A tyrosine stood out at one edge of the site on this target, an RNA polymerase sigma factor from Nevskiaceae (possibly a single domain of it). Beside it lay a largely helical surface of nonpolar side chains, bordered by acidic and basic ones. The starting design was an 86-residue minibinder that faced it mainly with helices 1 and 3. All structures and effects on binding described here were predicted by computation, and none was measured in a laboratory.

Target sequence: MVSLIPFPGRAAAAGRFERLLRPQLSGMYRLAYHLTGSRDDAEDLVQEVCTRLYPRLEELEKIEVLGPWLARVVYNQFVDQRRRRDNSPVECVGELPEQASELPGPEELTDSQLQQEHILQALFRLSDEHRALIAWHDIEGYTLEELAGREGLAIGTLKSRLHRARAHLRKLLGEPFSPAIRVRETGD

Starting design: MSEEGRKFVRKFFKRFEKELKKEKPSKEEFLKKLKAARKEFKKQYRKMKKESDDDDDDDDESEEELEELVELLVALAPLLFDLLNQ

Predicted structure:
């Protein structure tokens, strides 16, 4: 059986794909960065998503609110890559994130950079799900209605999970690091 | 487009990105360099396929996939430039 692949408008398809995805790149990257903890890994994750989505351009053009949809695609790809690498279910662990290599090699950090580092470390002690919820809602500004969409989750369930995610983060940040960033065990 | 083809594109871009970080070209220079790199991209793909098969003189499926991968390269290039400048 010969598969039909339409060929018209190769340059047009590439241009349409770029125009569709360009406004979303910053959000995709920020989510990927908060998931992976590494600029290189975040770039790789976004690149992989774009590579996989290019053949689905016509489907993408029909999506009314593309940002939240892409955020889910990025998360799902991240989880998928974690499973393949670990050959096991994703676990919530309080251990050092594998992507902590984005922490500066230079020994010198300003007070503002130390605060950012402590916040990032606390985020990476959360479960993948809790970290994603905070990144989606609190960092990227998606509403719970947008997040509830395709998964069929009740908004109440997302409110509950977000509340627990925030509580875990607050507990981790409450550690007495000077200035005020605290790092504690992640919620499992 | 095959999973192996997508991996080939990602590896090519990754090497190209490393050169970019050293030279820090403008977007126009980046796209010009990538356009010039298309010949090397095709050469590396054909070499990869030759290693998996000794006779490469008219594999229509292989050449059709190469065209798809070149199209993907063109589509991704401006996005990847913007991504690298996040």
């Amino acid at each position: 059986m010969v598969s039909l692949i339409p060929f018209p408008g190769r340059a047009a398809a590439a241009g349409r794909f770029e125009r569709l995805l360009r406004p979303q790149l910053s959000g995709m990257y920020r989510l990927a960065y908060h998931l992976t903890g590494s600029r290189d890994d975040a770039e790789d994750l976004v690149q992989e998503v774009c590579t996989r989505l290019y053949p689905r351009l016509e489907e993408l053009e029909k999506i009314e609110v593309l940002g939240p949809w892409l955020a889910r695609v990025v998360y799902n790809q991240f989880v998928d890559q974690r499973r393949r690498r670990d050959n096991s279910p994703v676990e919530c662990v309080g251990e050092l994130p594998e992507q902590a290599s984005e922490l500066p090699g230079p020994e010198e950090l300003t007070d503002s950079q130390l605060q950012q580092e402590h916040i990032l470390q606390a985020l990476f002690r959360l479960s993948d799900e809790h970290r994603a919820l905070i990144a989606w809602h609190d960092i990227e500004g998606y509403t719970l209605e947008e997040l509830a969409g395709r998964e069929g989750l009740a908004i109440g369930t997302l409110k509950s999970r977000l509340h627990r995610a925030r509580a875990h983060l607050r507990k981790l940040l409450g550690e007495p690091f000077s200035p005020a960033i605290r790092v504690r065990e992640t919620g499992d | 487009m095959s999973e192996e083809g997508r991996k080939f594109v990602r590896k090519f871009f990754k090497r190209f990105e490393k050169e970019l970080k050293k030279e820090k070209p403008s977007k126009e220079e980046f796209l010009k360099k990538l356009k010039a790199a298309r010949k090397e991209f095709k050469k590396q793909y054909r070499k990869m396929k030759k290693e998996s098969d000794d006779d490469d003189d008219d594999d229509d499926e292989s050449e059709e996939e190469l065209e798809e991968l070149v199209e993907l390269l063109v589509a991704l290039a401006p996005l990847l430039f913007d991504l690298l400048n996040q």

As far as predicted binding went, K21->P was strongly detrimental. K21, in the binder's first helix, had formed salt bridges with target D40 and E43, and the variant could not be placed reliably on the target. Proline removes the charge and also lacks the backbone NH that a helix needs, so damage to the helix may have mattered more than the lost bridges.

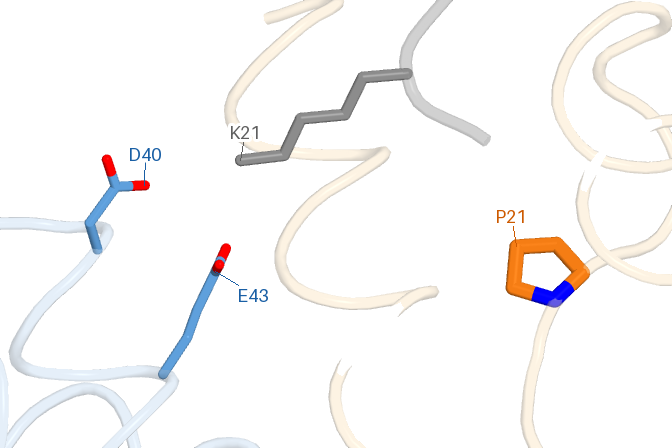
K21->P overlaid on the earlier pose near target D40 and E43, with the old side chain gray, the new one orange and target residues blue. Each close-up shows one of several predicted models, with close polar atoms joined by dashes; a bond that most other predictions lack is treated as absent in the text.

Following E71->N, the binder was predicted to bind much more weakly than the starting design. E71 in helix 3 had rested against target R10, and with asparagine no dependable binding mode emerged. A shorter, uncharged side chain is plausibly a poorer partner for arginine, although that contact alone hardly explained so large a loss.

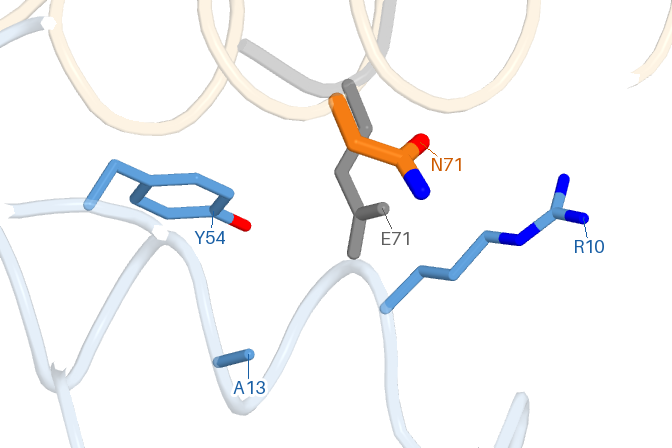
E71->N overlaid on the earlier pose, with target R10, A13 and Y54.

L83->R/Q86->K was expected to make the binder far inferior to the starting design. L83, late in helix 3, had nestled against target Y29, E43 and V46, while the terminal Q86 hydrogen-bonded to target S26. The variant's placement was uncertain. Putting a charge into the leucine's partly nonpolar seat was a likely cause, but the two replacements were not separated.

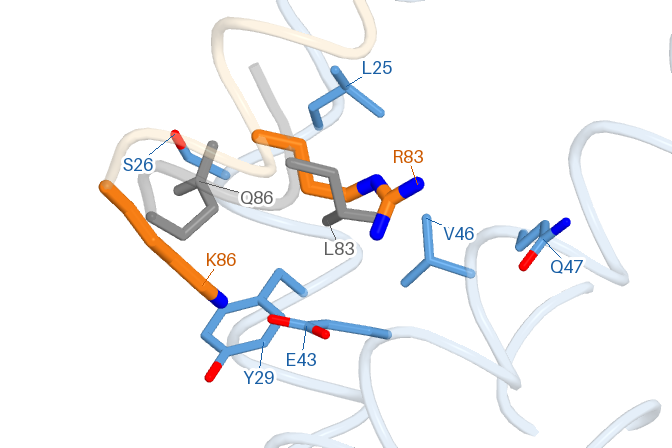
L83->R/Q86->K overlaid on the earlier pose, with target S26, Y29, E43 and V46.

For Q44->E/L80->F, predicted affinity was higher, and this variant became the best design so far. Binder position 44, in helix 2, had no lasting contact with the target before or after. In helix 3, F80 lay against target Q47 as the leucine had, presumably offering it a broader face. Binder E17 gained a hydrogen bond to Q47 and moved clear of target E43, and binder L83 also reached Q47, while L72 lost touch with target T51. The phenylalanine was the likelier contributor, though it was not tested alone. Both replacements were carried forward.

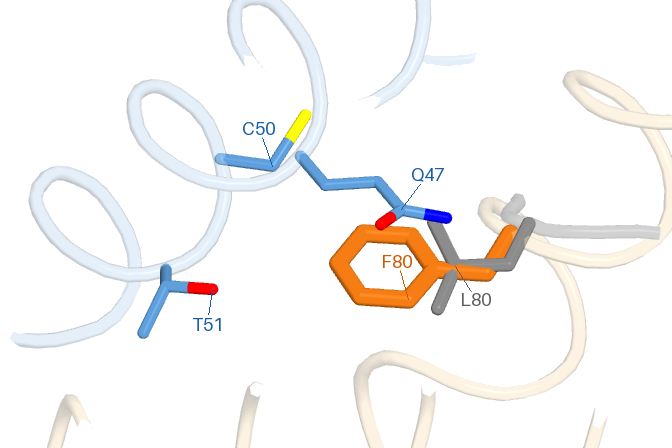
L80->F with target Q47, C50 and T51.

In terms of modelled binding, K14->P was highly detrimental. The lysine in helix 1 had formed a salt bridge with target D44, whereas proline made no persistent contact. Binder L72 returned to target T51, but the lost charge pair and a probable distortion of the helix apparently outweighed that.

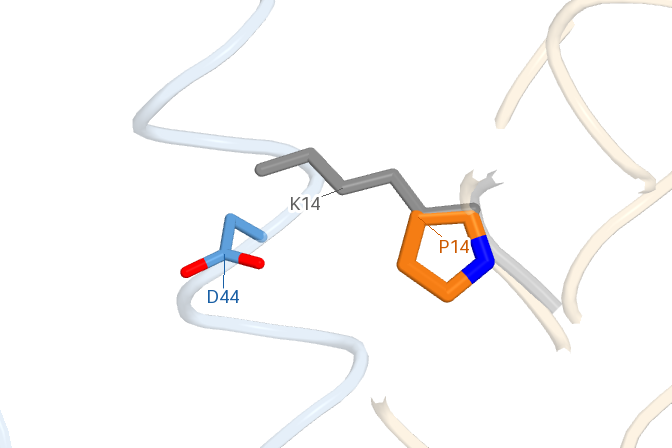
K14->P with target D44.

With V9->F/D82->E, the binder was computed to bind much more weakly than the best design so far. V9 in helix 1 had made no regular target contact, and F9 only grazed target T51. D82 in helix 3 had sat near the like-charged target E18, and E82 leaned on target R22. The binder shifted, parting its R6 from target R52, its R10 from target E48 and its K27 from target E18. The added bulk may have pushed helix 1 out of place, but either replacement could have been responsible.

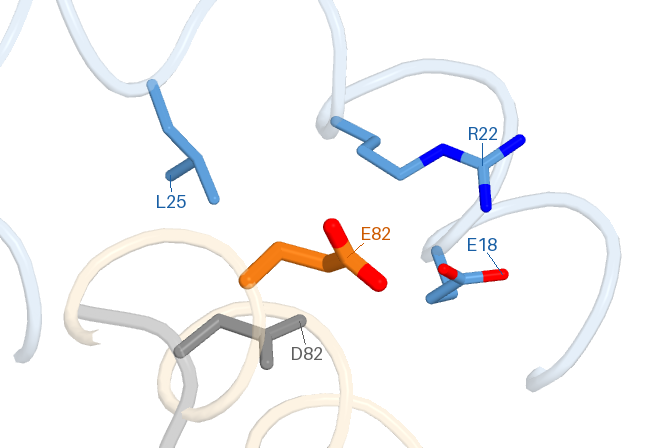
D82->E with target E18, R22 and L25.

E3->K/L72->I presumably left the binder inferior to the best design so far in predicted binding. Near the start of helix 1, E3 had formed a salt bridge with target R52, despite lying close to target E48. K3 gave this up and approached another positive charge, target R84. In helix 3, I72 kept the leucine's contact with target Y54, and binder E71 gained a salt bridge to target R10. The charge reversal offered the simpler explanation, though isoleucine is also less suited to helices.

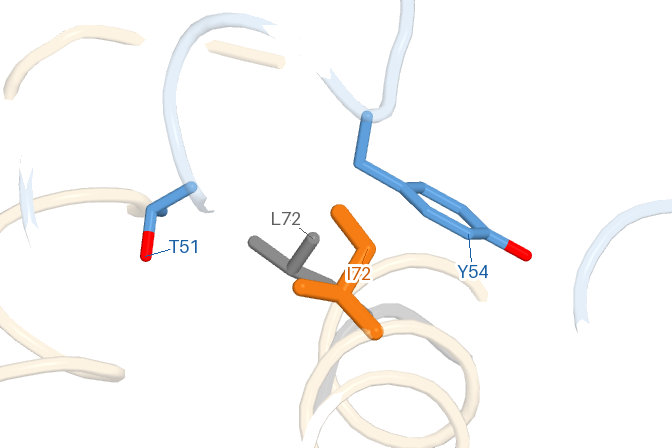
L72->I with target T51 and Y54.

Variant E17->N/E71->L had lower predicted affinity than the best design so far. Binder E17 had hydrogen-bonded to target Q47, which the shorter asparagine scarcely reached. Binder E71 had hydrogen-bonded to target Y54, and leucine, unable to do so, lay against target R10 instead. Binder E67 picked up a salt bridge to that arginine, but L76 and L79 lost contact with target T51 and F17, respectively. Giving up the polar links probably contributed to the decline.

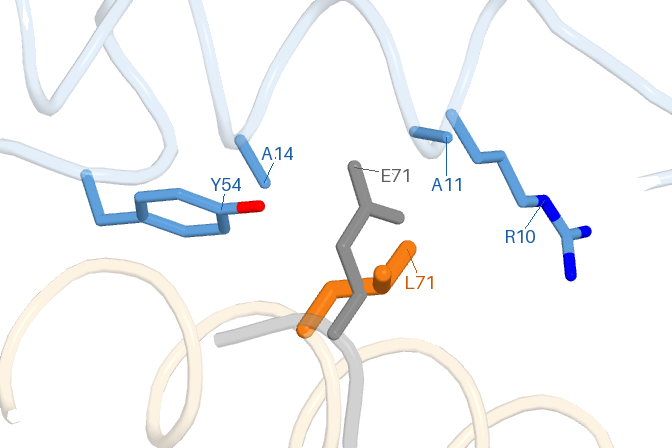
E71->L with target R10, A14 and Y54, the old binder overlaid on the new pose.

Where predicted binding was concerned, L72->F/Q86->E was severely detrimental. Binder L72 had rested on target Y54, and Q86 had lightly brushed target L25 and S26. No trustworthy complex was obtained for the variant. The ring may have been too large for the space beside Y54, or the extra negative charge unwelcome at the binder's tip, and the pair could not distinguish these possibilities.

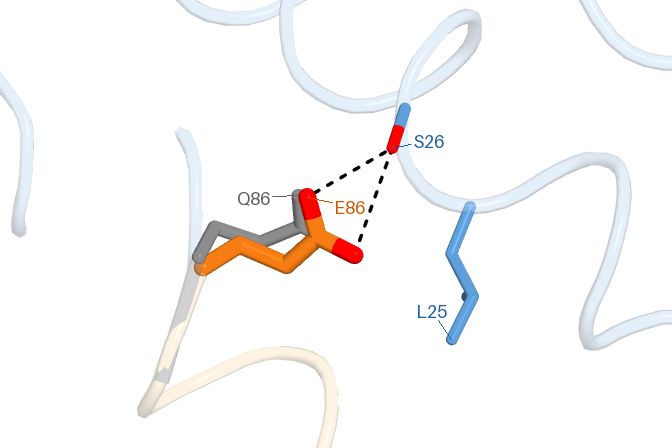
Q86->E with target L25 and S26.

After R10->L, the binder was predicted to bind more strongly, giving a new best design so far. The binder's R10, in helix 1, had formed salt bridges with target D44 and E48 while lying across Q47, E48 and T51. Leucine kept that packing without the bridges, and binder L72 regained target T51. Exposed salt bridges often yield little once the cost of shedding water is paid, so a compact nonpolar side chain may have covered this patch more cheaply. L10 was retained from here on.

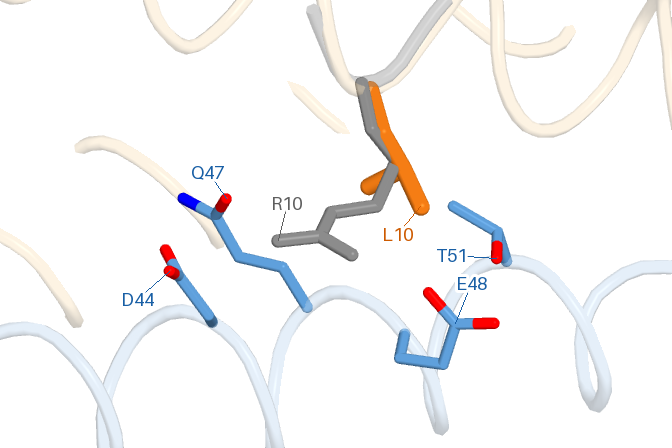
R10->L with target D44, Q47, E48 and T51.

F80->T was expected to leave the binder far behind the best design so far. The binder's phenylalanine had covered target Q47 and C50, whereas threonine merely skimmed target E43. The pose shifted, and binder E17, E71 and L72 lost their contacts with target Q47, R10 and T51, respectively. As this was a lone replacement, it suggested that position 80 needed a large hydrophobic side chain to seat helix 3.

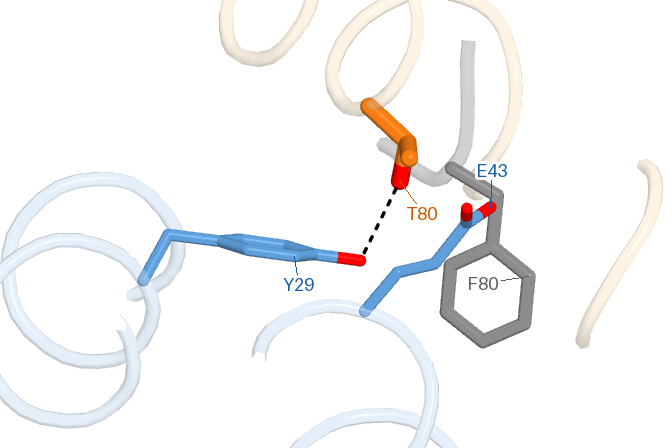
F80->T with target Y29 and E43, the old binder overlaid on the new pose.

For L83->S/Q86->D, computed affinity was much lower. Binder L83 had fitted among target Y29, E43, V46 and Q47, and Q86 had hydrogen-bonded to target S26 and touched Y29. The variant found no convincing position on the target. Both new side chains were shorter, and serine is polar, so the end of the binder probably lost its hold around Y29.

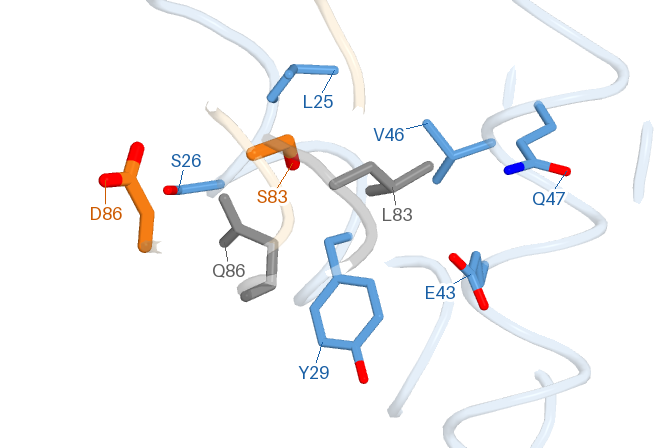
L83->S/Q86->D overlaid on the earlier pose, with target S26, Y29, V46 and Q47.

As for modelled binding, L10->E/L83->A was very detrimental. Binder L10 had covered target Q47, E48 and T51, and L83 had occupied the hollow by target Y29 and V46. Again the binding mode was unresolved. Glutamate would bring negative charge next to target E48, and alanine would leave the hollow mostly empty. Either could have sufficed.

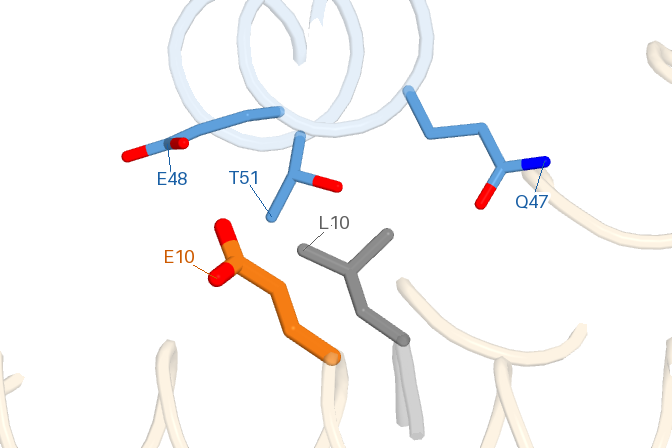
L10->E with target Q47, E48 and T51.

Following L76->M, the binder was predicted to bind about as strongly as before, and the replacement was not kept. In the middle of helix 3, L76 had touched target F17, C50 and T51. Methionine kept C50 and T51 but not F17, and binder F80 slipped off C50. A flexible side chain of similar size evidently served about as well.

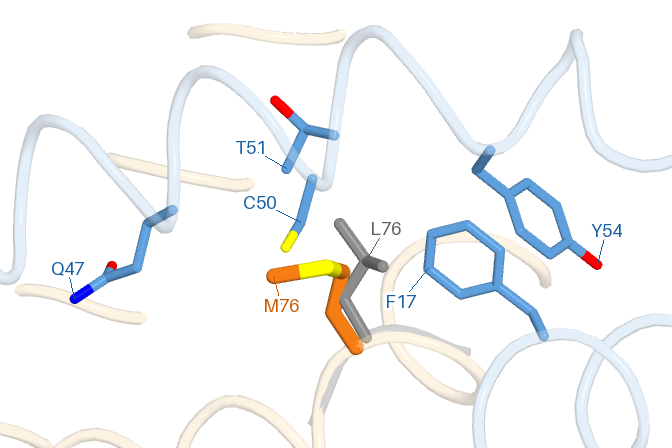
L76->M with target F17, C50 and T51.

L76->Y/L79->R made the binder far inferior to the best design so far in predicted binding. Binder L76 had faced target F17, C50 and T51, and L79 had spanned target F17, E18, L21, R22 and L25. The variant bound in a different arrangement, with Y76 against target I5 and E18, and R79 against target F7, A14 and Y54. The original nonpolar surface probably could not accommodate the added bulk and charge together.

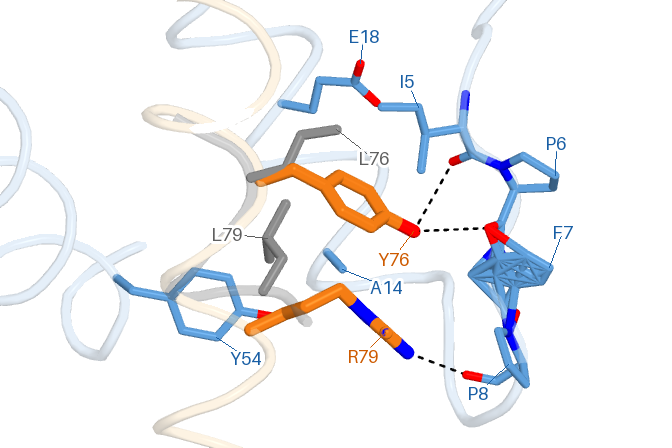
L76->Y/L79->R with target I5, F7, A14, E18 and Y54, the old binder overlaid on the new pose.

Variant E71->Y/L84->R showed much lower predicted affinity. Binder E71 had touched target R10 and hydrogen-bonded to Y54, while the tyrosine lay against target F7. Binder L84 had hardly met target E43, but R84 formed salt bridges with target D40 and E43 and a backbone hydrogen bond to R39. In the shifted pose, binder A75 left target Y54 and L76 left target F17. The new polar contacts apparently did not repay the loss of the original fit.

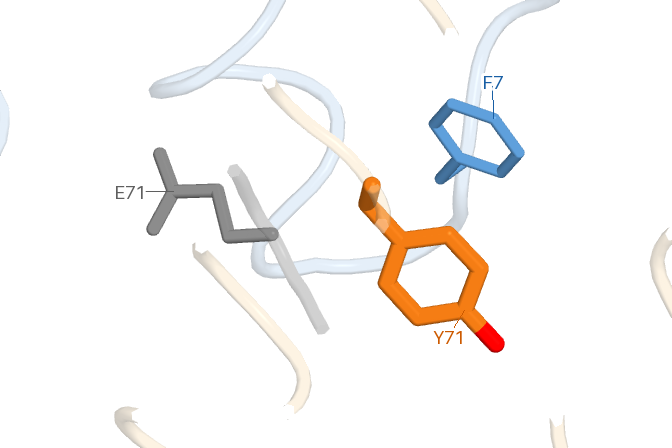
E71->Y with target F7, the old binder overlaid on the new pose.

With respect to predicted binding, L79->H/L84->A was roughly neutral, and it was not adopted. Binder H79 kept the leucine's contacts with target E18, R22 and L25 and added a hydrogen bond to E18, but no longer reached F17 or L21. A84 traded a faint contact with target E43 for a backbone hydrogen bond to target R39. The pose shifted, bringing binder E68 onto target Y54 and L69 onto T51, while binder E17 lost its bond to Q47. Gains and losses seemed to cancel.

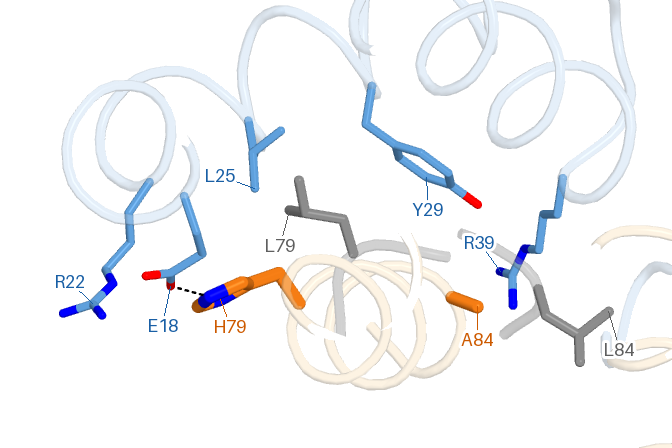
L79->H/L84->A with target E18, R22, L25 and R39, the old binder overlaid on the new pose.

With L76->S, the binder was expected to bind about as well as before, so leucine stayed. Serine gave up the leucine's packing against target F17, C50 and T51, leaving only a slight touch on T51. The contacts did not explain why this cost so little, but position 76 seemed less important than its central location implied.

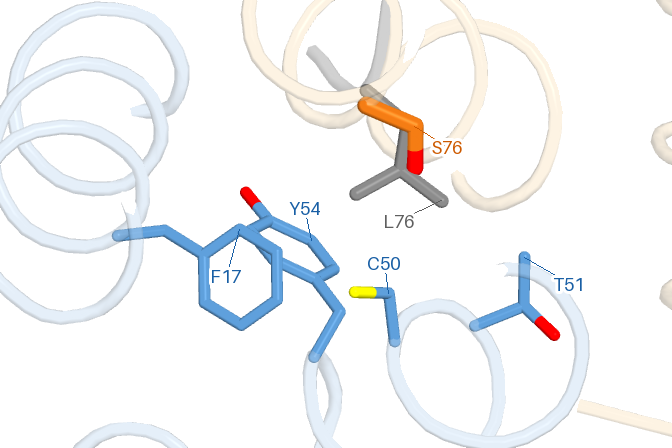
L76->S with target F17, C50, T51 and Y54.

The best design overall carried R10->L/Q44->E/L80->F. It was predicted to bind far better than the starting design, with a confidently modelled interface.

Final design: MSEEGRKFVLKFFKRFEKELKKEKPSKEEFLKKLKAARKEFKKEYRKMKKESDDDDDDDDESEEELEELVELLVALAPLFFDLLNQ

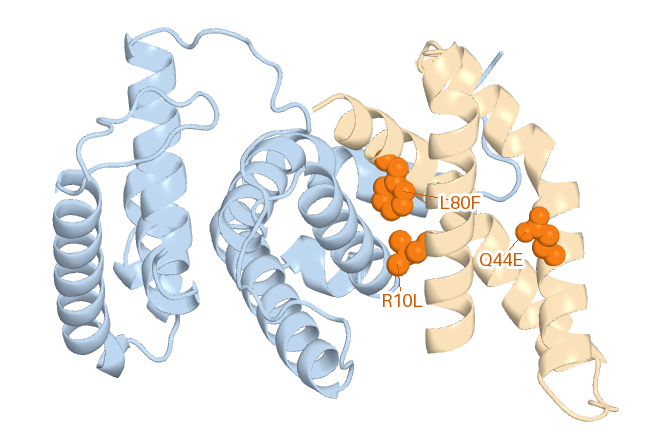
The whole final complex, with the target pale blue, the binder pale orange and the side chains that differ from the start as orange spheres.

The predictions favored a binder that laid a hydrophobic face of helix 3 along the target, with helix 1 alongside. The clearest preferences were for a large nonpolar side chain at binder position 80, over target Q47 and C50, and for leucine rather than arginine at position 10, over target Q47, E48 and T51. Leucine at 83, by target Y29 and V46, also appeared important, since every variant that replaced it lacked a reliable pose, though each carried a second replacement. Position 76 accepted methionine or serine, and 79 tolerated histidine in the company of A84.

Around this core, the predictions favored keeping binder E71 beside target R10 and Y54, and K14 opposite target D44. Paired replacements gave weaker support for binder E3 opposite target R52, E17 at target Q47 and Q86 at target S26. They argued against proline in helix 1, a small polar residue at 80 and, less certainly, new bulky or charged side chains along the packed face, where added contacts did not make up for a displaced binder.